# Fitting a nanobody to a heavy-metal-associated domain

An exposed protein strand poses a chemical problem. Its backbone offers hydrogen bonds, but a partner must displace water to make them, while also accommodating the charged and nonpolar side chains nearby. Here such a strand lay beside a helix in a heavy-metal-associated domain-containing protein from Mucilaginibacter, and the binder was a 120-residue nanobody.

Target sequence: MAASKTILFKTSMKCAGCVASVTPGLDALKEVRSWKADVSGAEKTLTVDAEETAIPIVVAVLEKVGFKAERIS

Starting nanobody: EVQLAESGGGLVEPGGSLRLSCAASGRTSSIDYMGWGRQAPGKQRELVATIDSDGEAYYVDSVKGRFTISRDNAKNTVYLQMNSLKPEDTAVYYCNALSILSPDTIESSWGQGTQVTVSS

All structures and binding outcomes came from computer prediction, with nothing measured at the bench. Residues are numbered sequentially along each chain, without an antibody numbering scheme.

In the starting model, the binder's third hypervariable loop, CDR3, ran along the target strand. Binder residues Asp104, Ile106, Ser108 and framework Trp110 made backbone hydrogen bonds to target Val39, Ala37, Trp35 and Arg33, respectively. Framework residues Gln39, Gln44 and Arg45 met the target between Asp27 and Lys30. Each mutant was built from the running best and compared with it. All changes were in the binder, within CDR3 unless noted.

## 1. L101T

Leu101 only grazed target Lys36. Threonine in its place sharply decreased predicted affinity, and no reliable binding pose emerged. So faint a contact hardly explained the loss; leucine may instead have supported the loop's shape.

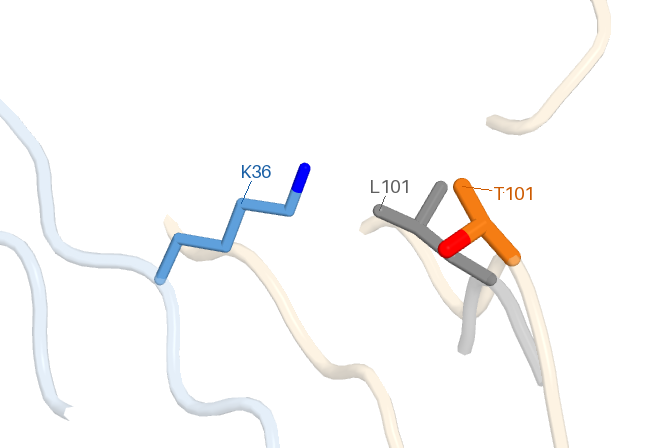
L101T is shown near target Lys36, with the old side chain gray, the new one orange and target residues blue. The close-ups each come from a single predicted structure, whose polar contacts are dashed; the text goes by what most predictions agree on, which may be fewer bonds.

## 2. E107Y+S108K

Glu107 rested against target Lys36, while Ser108 hydrogen-bonded to target Asp27 and lay against Trp35. Predicted affinity increased greatly, making this mutant the running best.

Tyr107 covered both Ser34 and Lys36 of the target. Lys108 kept the Trp35 contacts and formed a salt bridge with Asp27, although binder Trp110 lost its hydrogen bond to that aspartate. Broader packing and charge pairing were both plausible contributors, but their effects could not be separated.

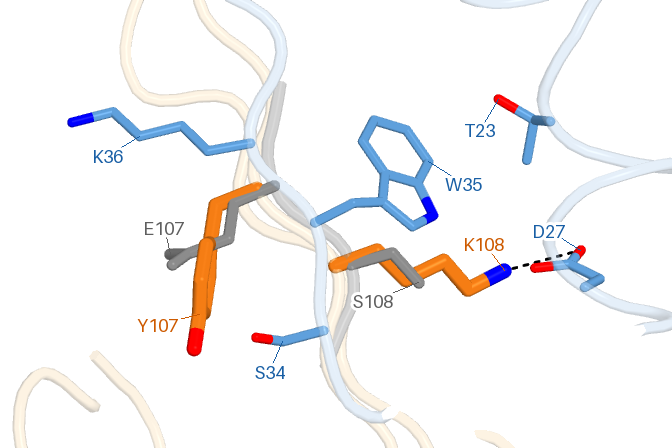
E107Y+S108K is shown with target Thr23, Asp27, Ser34, Trp35 and Lys36.

## 3. L101W+I106A

Leu101 lay at the edge of target Lys36, and Ile106 packed against target Val19 and Trp35. The pair of changes brought a large decrease in predicted affinity and left the pose uncertain. Tryptophan may have disturbed the loop, alanine may have covered too little nonpolar surface, or both.

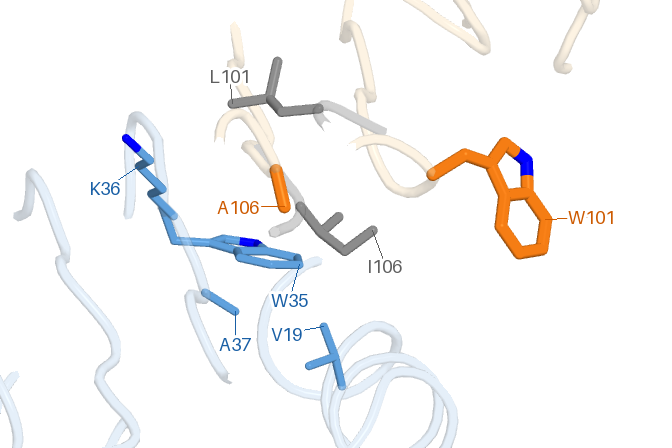
L101W+I106A is overlaid on the earlier pose beside target Val19, Trp35, Lys36 and Ala37.

## 4. D104R

Asp104 touched target Val39 and Ser40 and shared a backbone hydrogen bond with Val39. Reversing its charge left predicted affinity essentially unchanged, so aspartate stayed. Arginine made the same contacts, suggesting that the backbone mattered more here than the charge.

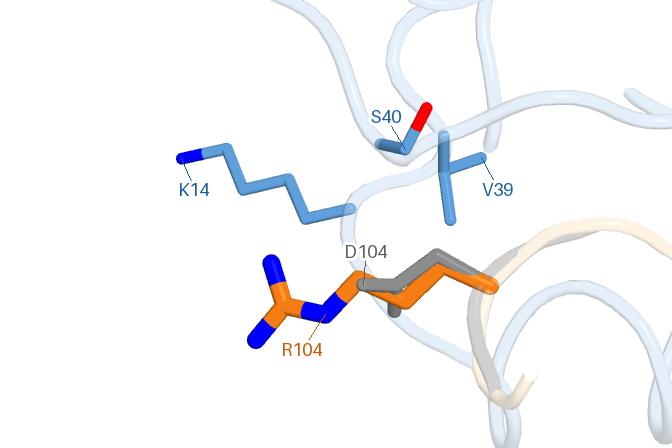
D104R is shown with target Lys14, Val39 and Ser40.

## 5. K108R

Lys108 paired with target Asp27 and held Trp35 through packing and a backbone hydrogen bond. With arginine, predicted affinity decreased steeply.

The pose shifted, and Arg108 paired with target Glu31 instead. Binder Thr105 lost target Lys36, and binder Ile106 lost target Val19. Positive charge alone was evidently insufficient: arginine's longer, flat-ended side chain may have fitted the original arrangement poorly.

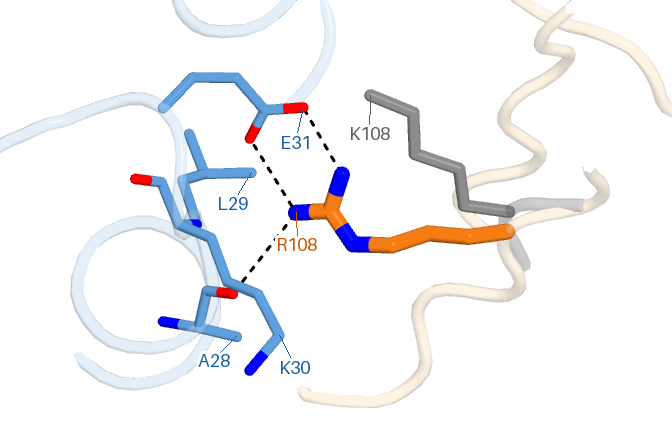
K108R is shown with target Ala28, Leu29, Lys30 and Glu31, with the old binder overlaid on the mutant's pose.

## 6. S109Y

Ser109 made only glancing contact with target Arg33 and Ser34. Tyrosine caused a large decrease in predicted affinity, and the model could not place the binder with confidence. Perhaps the ring was too bulky to sit between two binder residues paired with the target strand.

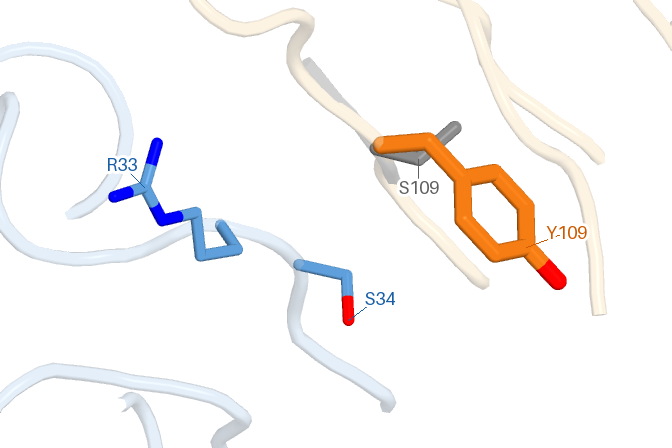
S109Y is shown with target Arg33 and Ser34.

## 7. D104L

Leucine replaced Asp104, next to target Val39 and Ser40. Predicted affinity held about level, and the change was not kept. The packing and backbone hydrogen bond persisted, again suggesting little dependence on charge.

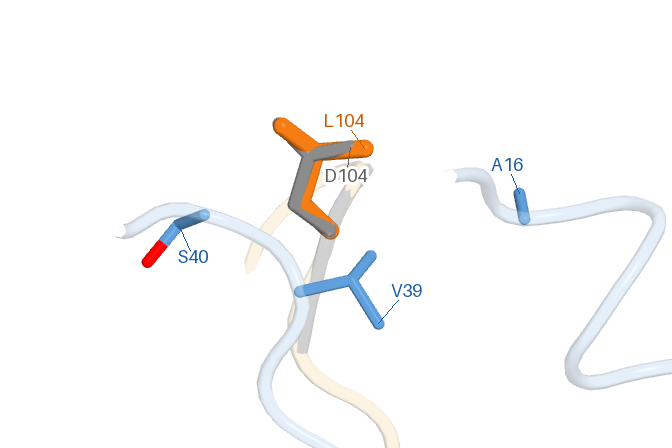
D104L is shown with target Ala16, Val39 and Ser40.

## 8. L101G

Glycine removed the Leu101 side chain that brushed target Lys36. Predicted affinity decreased.

Gly101 had no stable target contact. Binder Tyr107 gained a hydrogen bond to target Lys36 but lost Ser34, and binder Thr105 lost its packing on target Asp38. These indirect effects fitted the idea that leucine helped position the loop.

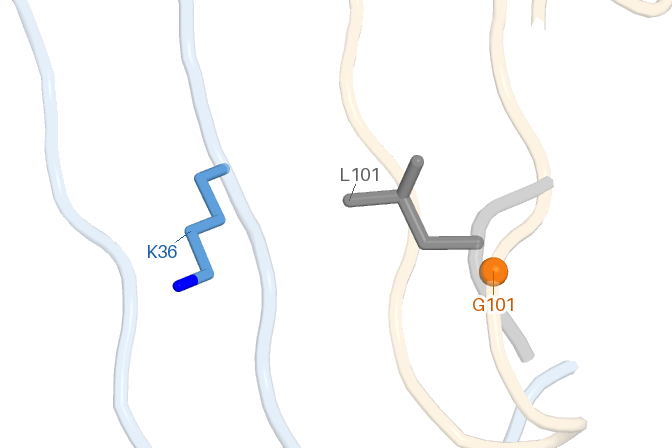
L101G is shown near target Lys36.

## 9. D104W+Y107L

Asp104 adjoined target Val39 and Ser40, while Tyr107 spanned target Ser34 and Lys36. Together, the changes decreased predicted affinity. Trp104 preserved its predecessor's contacts, but Leu107 reached only Lys36. Reduced coverage of the strand was a likely cause, though a cost from tryptophan could not be excluded.

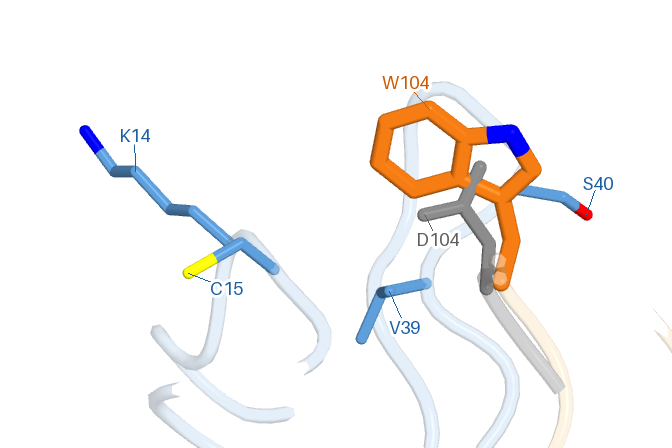
D104W, one of the two changes, is shown with target Lys14, Cys15, Val39 and Ser40.

## 10. T105V

Thr105 packed against target Lys36 and Asp38. Exchanging its hydroxyl for a methyl group increased predicted affinity, and Val105 entered the running best.

Valine touched the same residues, so the contacts did not explain the gain. It may have kept threonine's strand-favoring branched shape while being easier to strip of water.

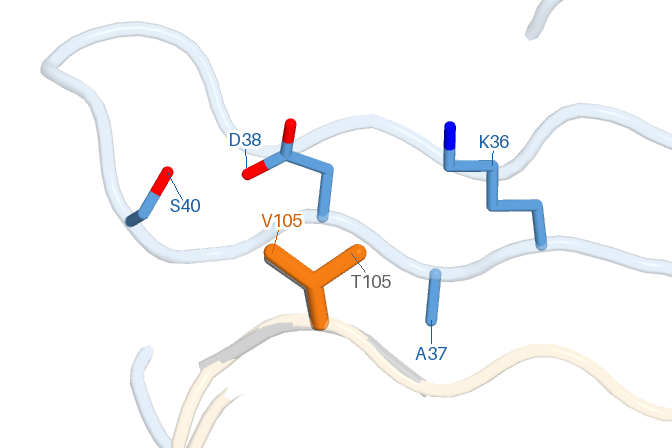
T105V is shown with target Lys36, Ala37, Asp38 and Ser40.

## 11. I106S

Ile106 bridged target Val19 in the helix and Trp35 in the strand. Predicted affinity decreased markedly with serine.

Ser106 retained Trp35 and the backbone hydrogen bond to target Ala37 but lost Val19. New packing of binder Lys108 on target Asp27 did not compensate. A small polar side chain apparently left this hydrophobic patch poorly covered.

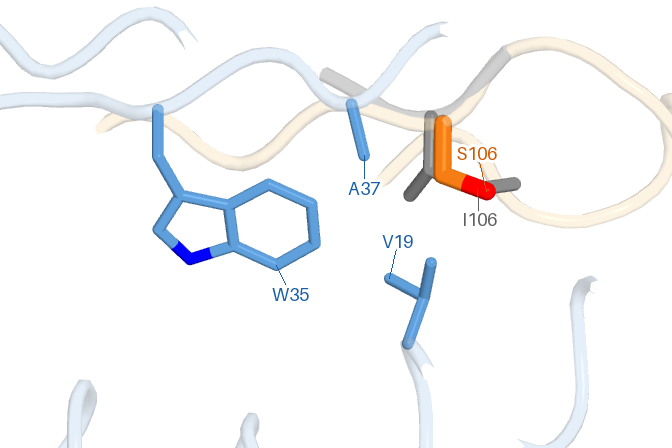
I106S is shown with target Val19, Trp35 and Ala37.

## 12. I106Y

Tyrosine took the place of Ile106 against target Val19 and Trp35. There was no appreciable change in predicted affinity, and isoleucine remained. The ring kept the existing contacts and also reached target Ala16. The cost of bringing a hydroxyl into nonpolar surroundings may have offset that extra packing.

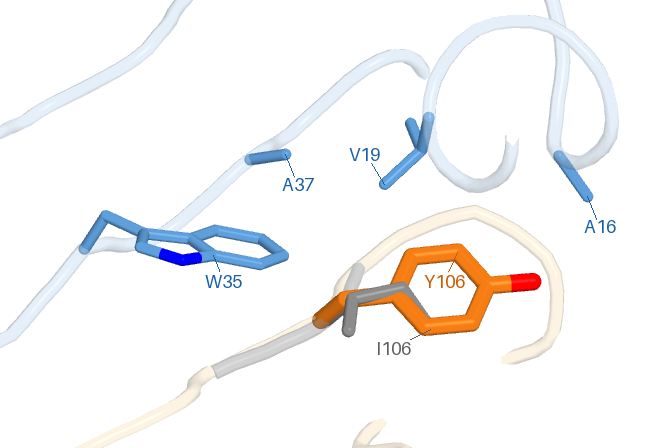
I106Y is shown with target Ala16, Val19, Trp35 and Ala37.

## 13. Y58E+I106F

Tyr58, in CDR2, had no lasting target contact, whereas Ile106 sat on target Val19 and Trp35. An increase in predicted affinity made this mutant the running best.

Phe106 extended the packing to target Ala16 and kept the backbone bond to Ala37, while binder Val105 lost target Lys36. Glu58 remained out of contact. A ring without a hydroxyl plausibly suited the patch, but neither change was tested alone, so the credit remained shared.

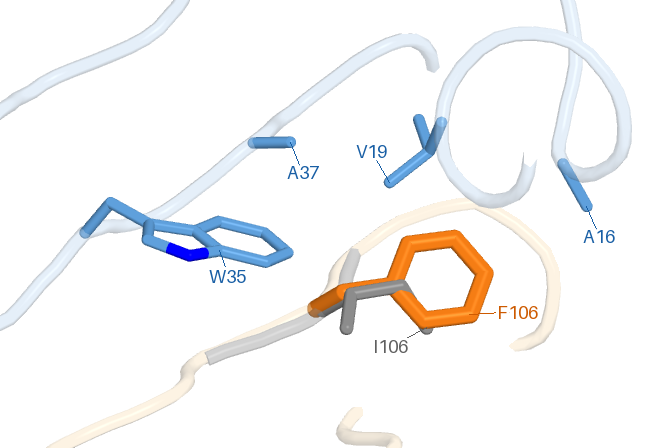
I106F, one of the two changes, is shown with target Ala16, Val19, Trp35 and Ala37.

## 14. L101D+P103M

Leu101 and Pro103 lightly touched target Lys36 and Ala16, respectively. This mutant showed decreased predicted affinity.

Asp101 formed no steady contact despite the nearby lysine, and Met103 still only skimmed Ala16. Binder Val105 regained target Lys36 and binder Phe106 packed on target Ala37, but binder Tyr107 lost target Ser34. Either change could have reshaped the loop.

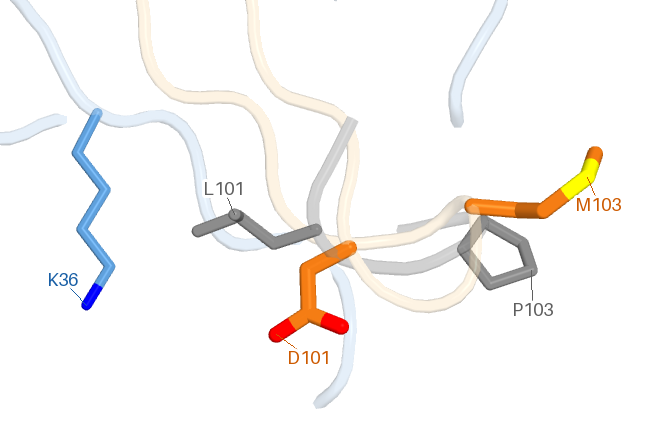
L101D+P103M is shown near target Lys36.

## 15. K108Y

Lys108 supplied the salt bridge to target Asp27 and lay along Trp35. Tyrosine drove a large decrease in predicted affinity, with no dependable pose. A neutral, rigid ring presumably could reproduce neither lysine's charge pairing nor its slender fit.

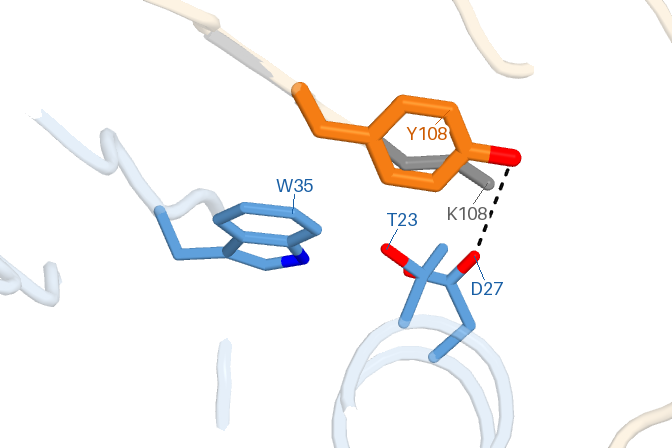
K108Y is shown with target Thr23, Asp27 and Trp35.

## 16. V105M+S109H

Val105 packed on target Asp38, and Ser109 grazed target Arg33 and Ser34. Predicted affinity decreased when both were enlarged.

Met105 added target Lys36, while His109 stayed marginal. Binder Tyr107 moved from target Ser34 to Trp35, and binder Phe106 lost Trp35. The extra bulk may have unsettled these neighbors.

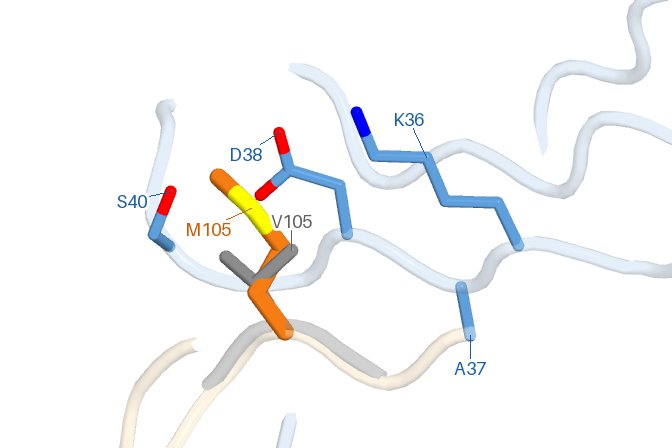
V105M, one of the two changes, is shown with target Lys36, Ala37, Asp38 and Ser40.

## 17. V105Y+F106W

Val105 touched target Asp38, and Phe106 covered target Ala16, Val19 and Trp35. The result was a decrease in predicted affinity. Yet Tyr105 added target Lys36 and Trp106 added target Ala20, so the contacts offered no clear explanation. One or both rings may have been too large to settle comfortably.

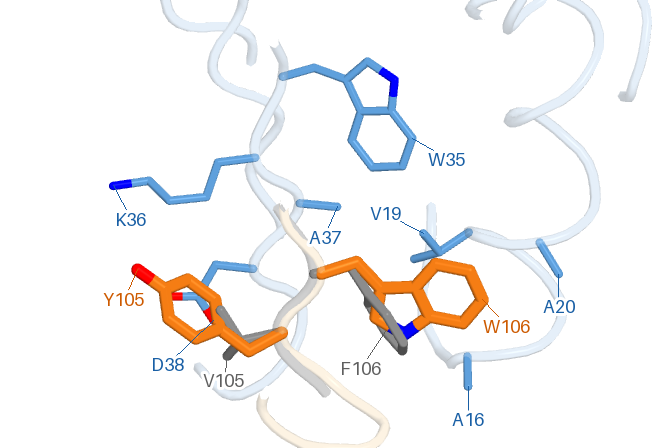
V105Y+F106W is shown with target Ala16, Val19, Ala20, Trp35, Lys36, Ala37 and Asp38.

## 18. D104Y+F106N

Asp104 bordered target Val39 and Ser40, and Phe106 occupied the target's Ala16, Val19 and Trp35 patch. Predicted affinity decreased. Tyr104 kept the same contacts, whereas Asn106 lost Ala16 and put a polar amide against nonpolar surface. Asparagine was the likelier cause, although it was not tested separately.

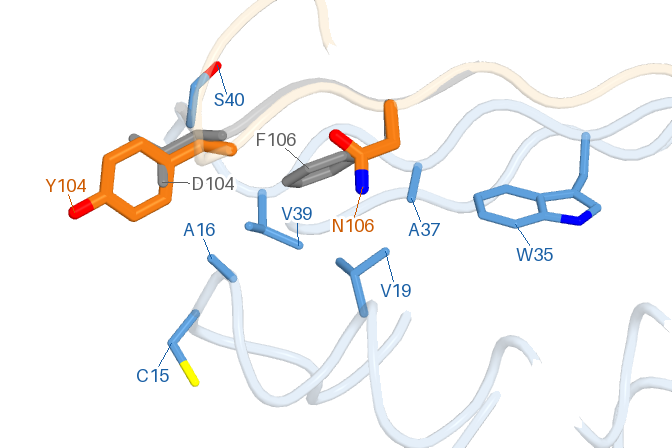
D104Y+F106N is shown with target Cys15, Ala16, Val19, Trp35, Ala37, Val39 and Ser40.

## 19. P103T+S109N

Pro103 skimmed target Ala16, and Ser109 skimmed target Arg33 and Ser34. Predicted affinity stayed much the same, and neither change was adopted.

Thr103 brushed target Ser40, and Asn109 packed on Ser34. Binder Leu101 and Val105 gained packing on target Lys36, while binder Phe106 lost target Trp35. The gains and losses may have balanced.

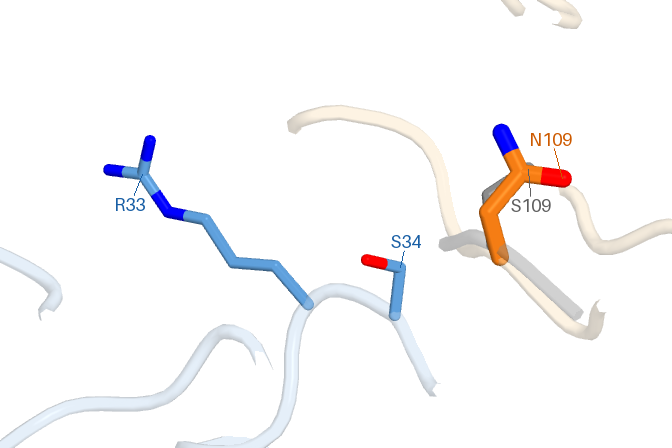
S109N, one of the two changes, is shown with target Arg33 and Ser34.

## What the target wants from a binder

The overall best was mutant 13, carrying Y58E+T105V+I106F+E107Y+S108K. Its interface was modelled with confidence, and its predicted affinity was greatly increased over the start.

Final nanobody: EVQLAESGGGLVEPGGSLRLSCAASGRTSSIDYMGWGRQAPGKQRELVATIDSDGEAEYVDSVKGRFTISRDNAKNTVYLQMNSLKPEDTAVYYCNALSILSPDVFYKSWGQGTQVTVSS

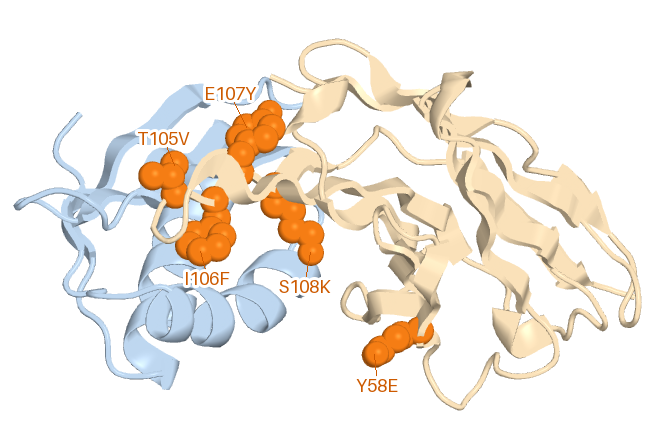
The final complex is shown with the target pale blue, the binder pale orange and the side chains that differ from the start as orange spheres.

The predictions favored a binder whose backbone paired with the target from Arg33 to Val39 through positions 104, 106, 108 and 110. Framework Gln39, Gln44 and Arg45 added contacts around the end of the target helix, but were never varied.

Among binder side chains, the models preferred lysine at 108 for target Asp27, and a sizeable hydrophobic residue at 106 for the target patch of Ala16, Val19 and Trp35, with phenylalanine in the best design. They also favored compact valine at 105 and tyrosine at 107 across target Ser34 and Lys36, though tyrosine's contribution was never isolated. Position 104 accepted either charge or leucine, and the value of Glu58 remained unresolved.

The predictions argued against small polar residues at 106, arginine or tyrosine at 108, and bulky rings at 109. They also discouraged replacing Leu101, which scarcely touched the target but may have held the loop in shape.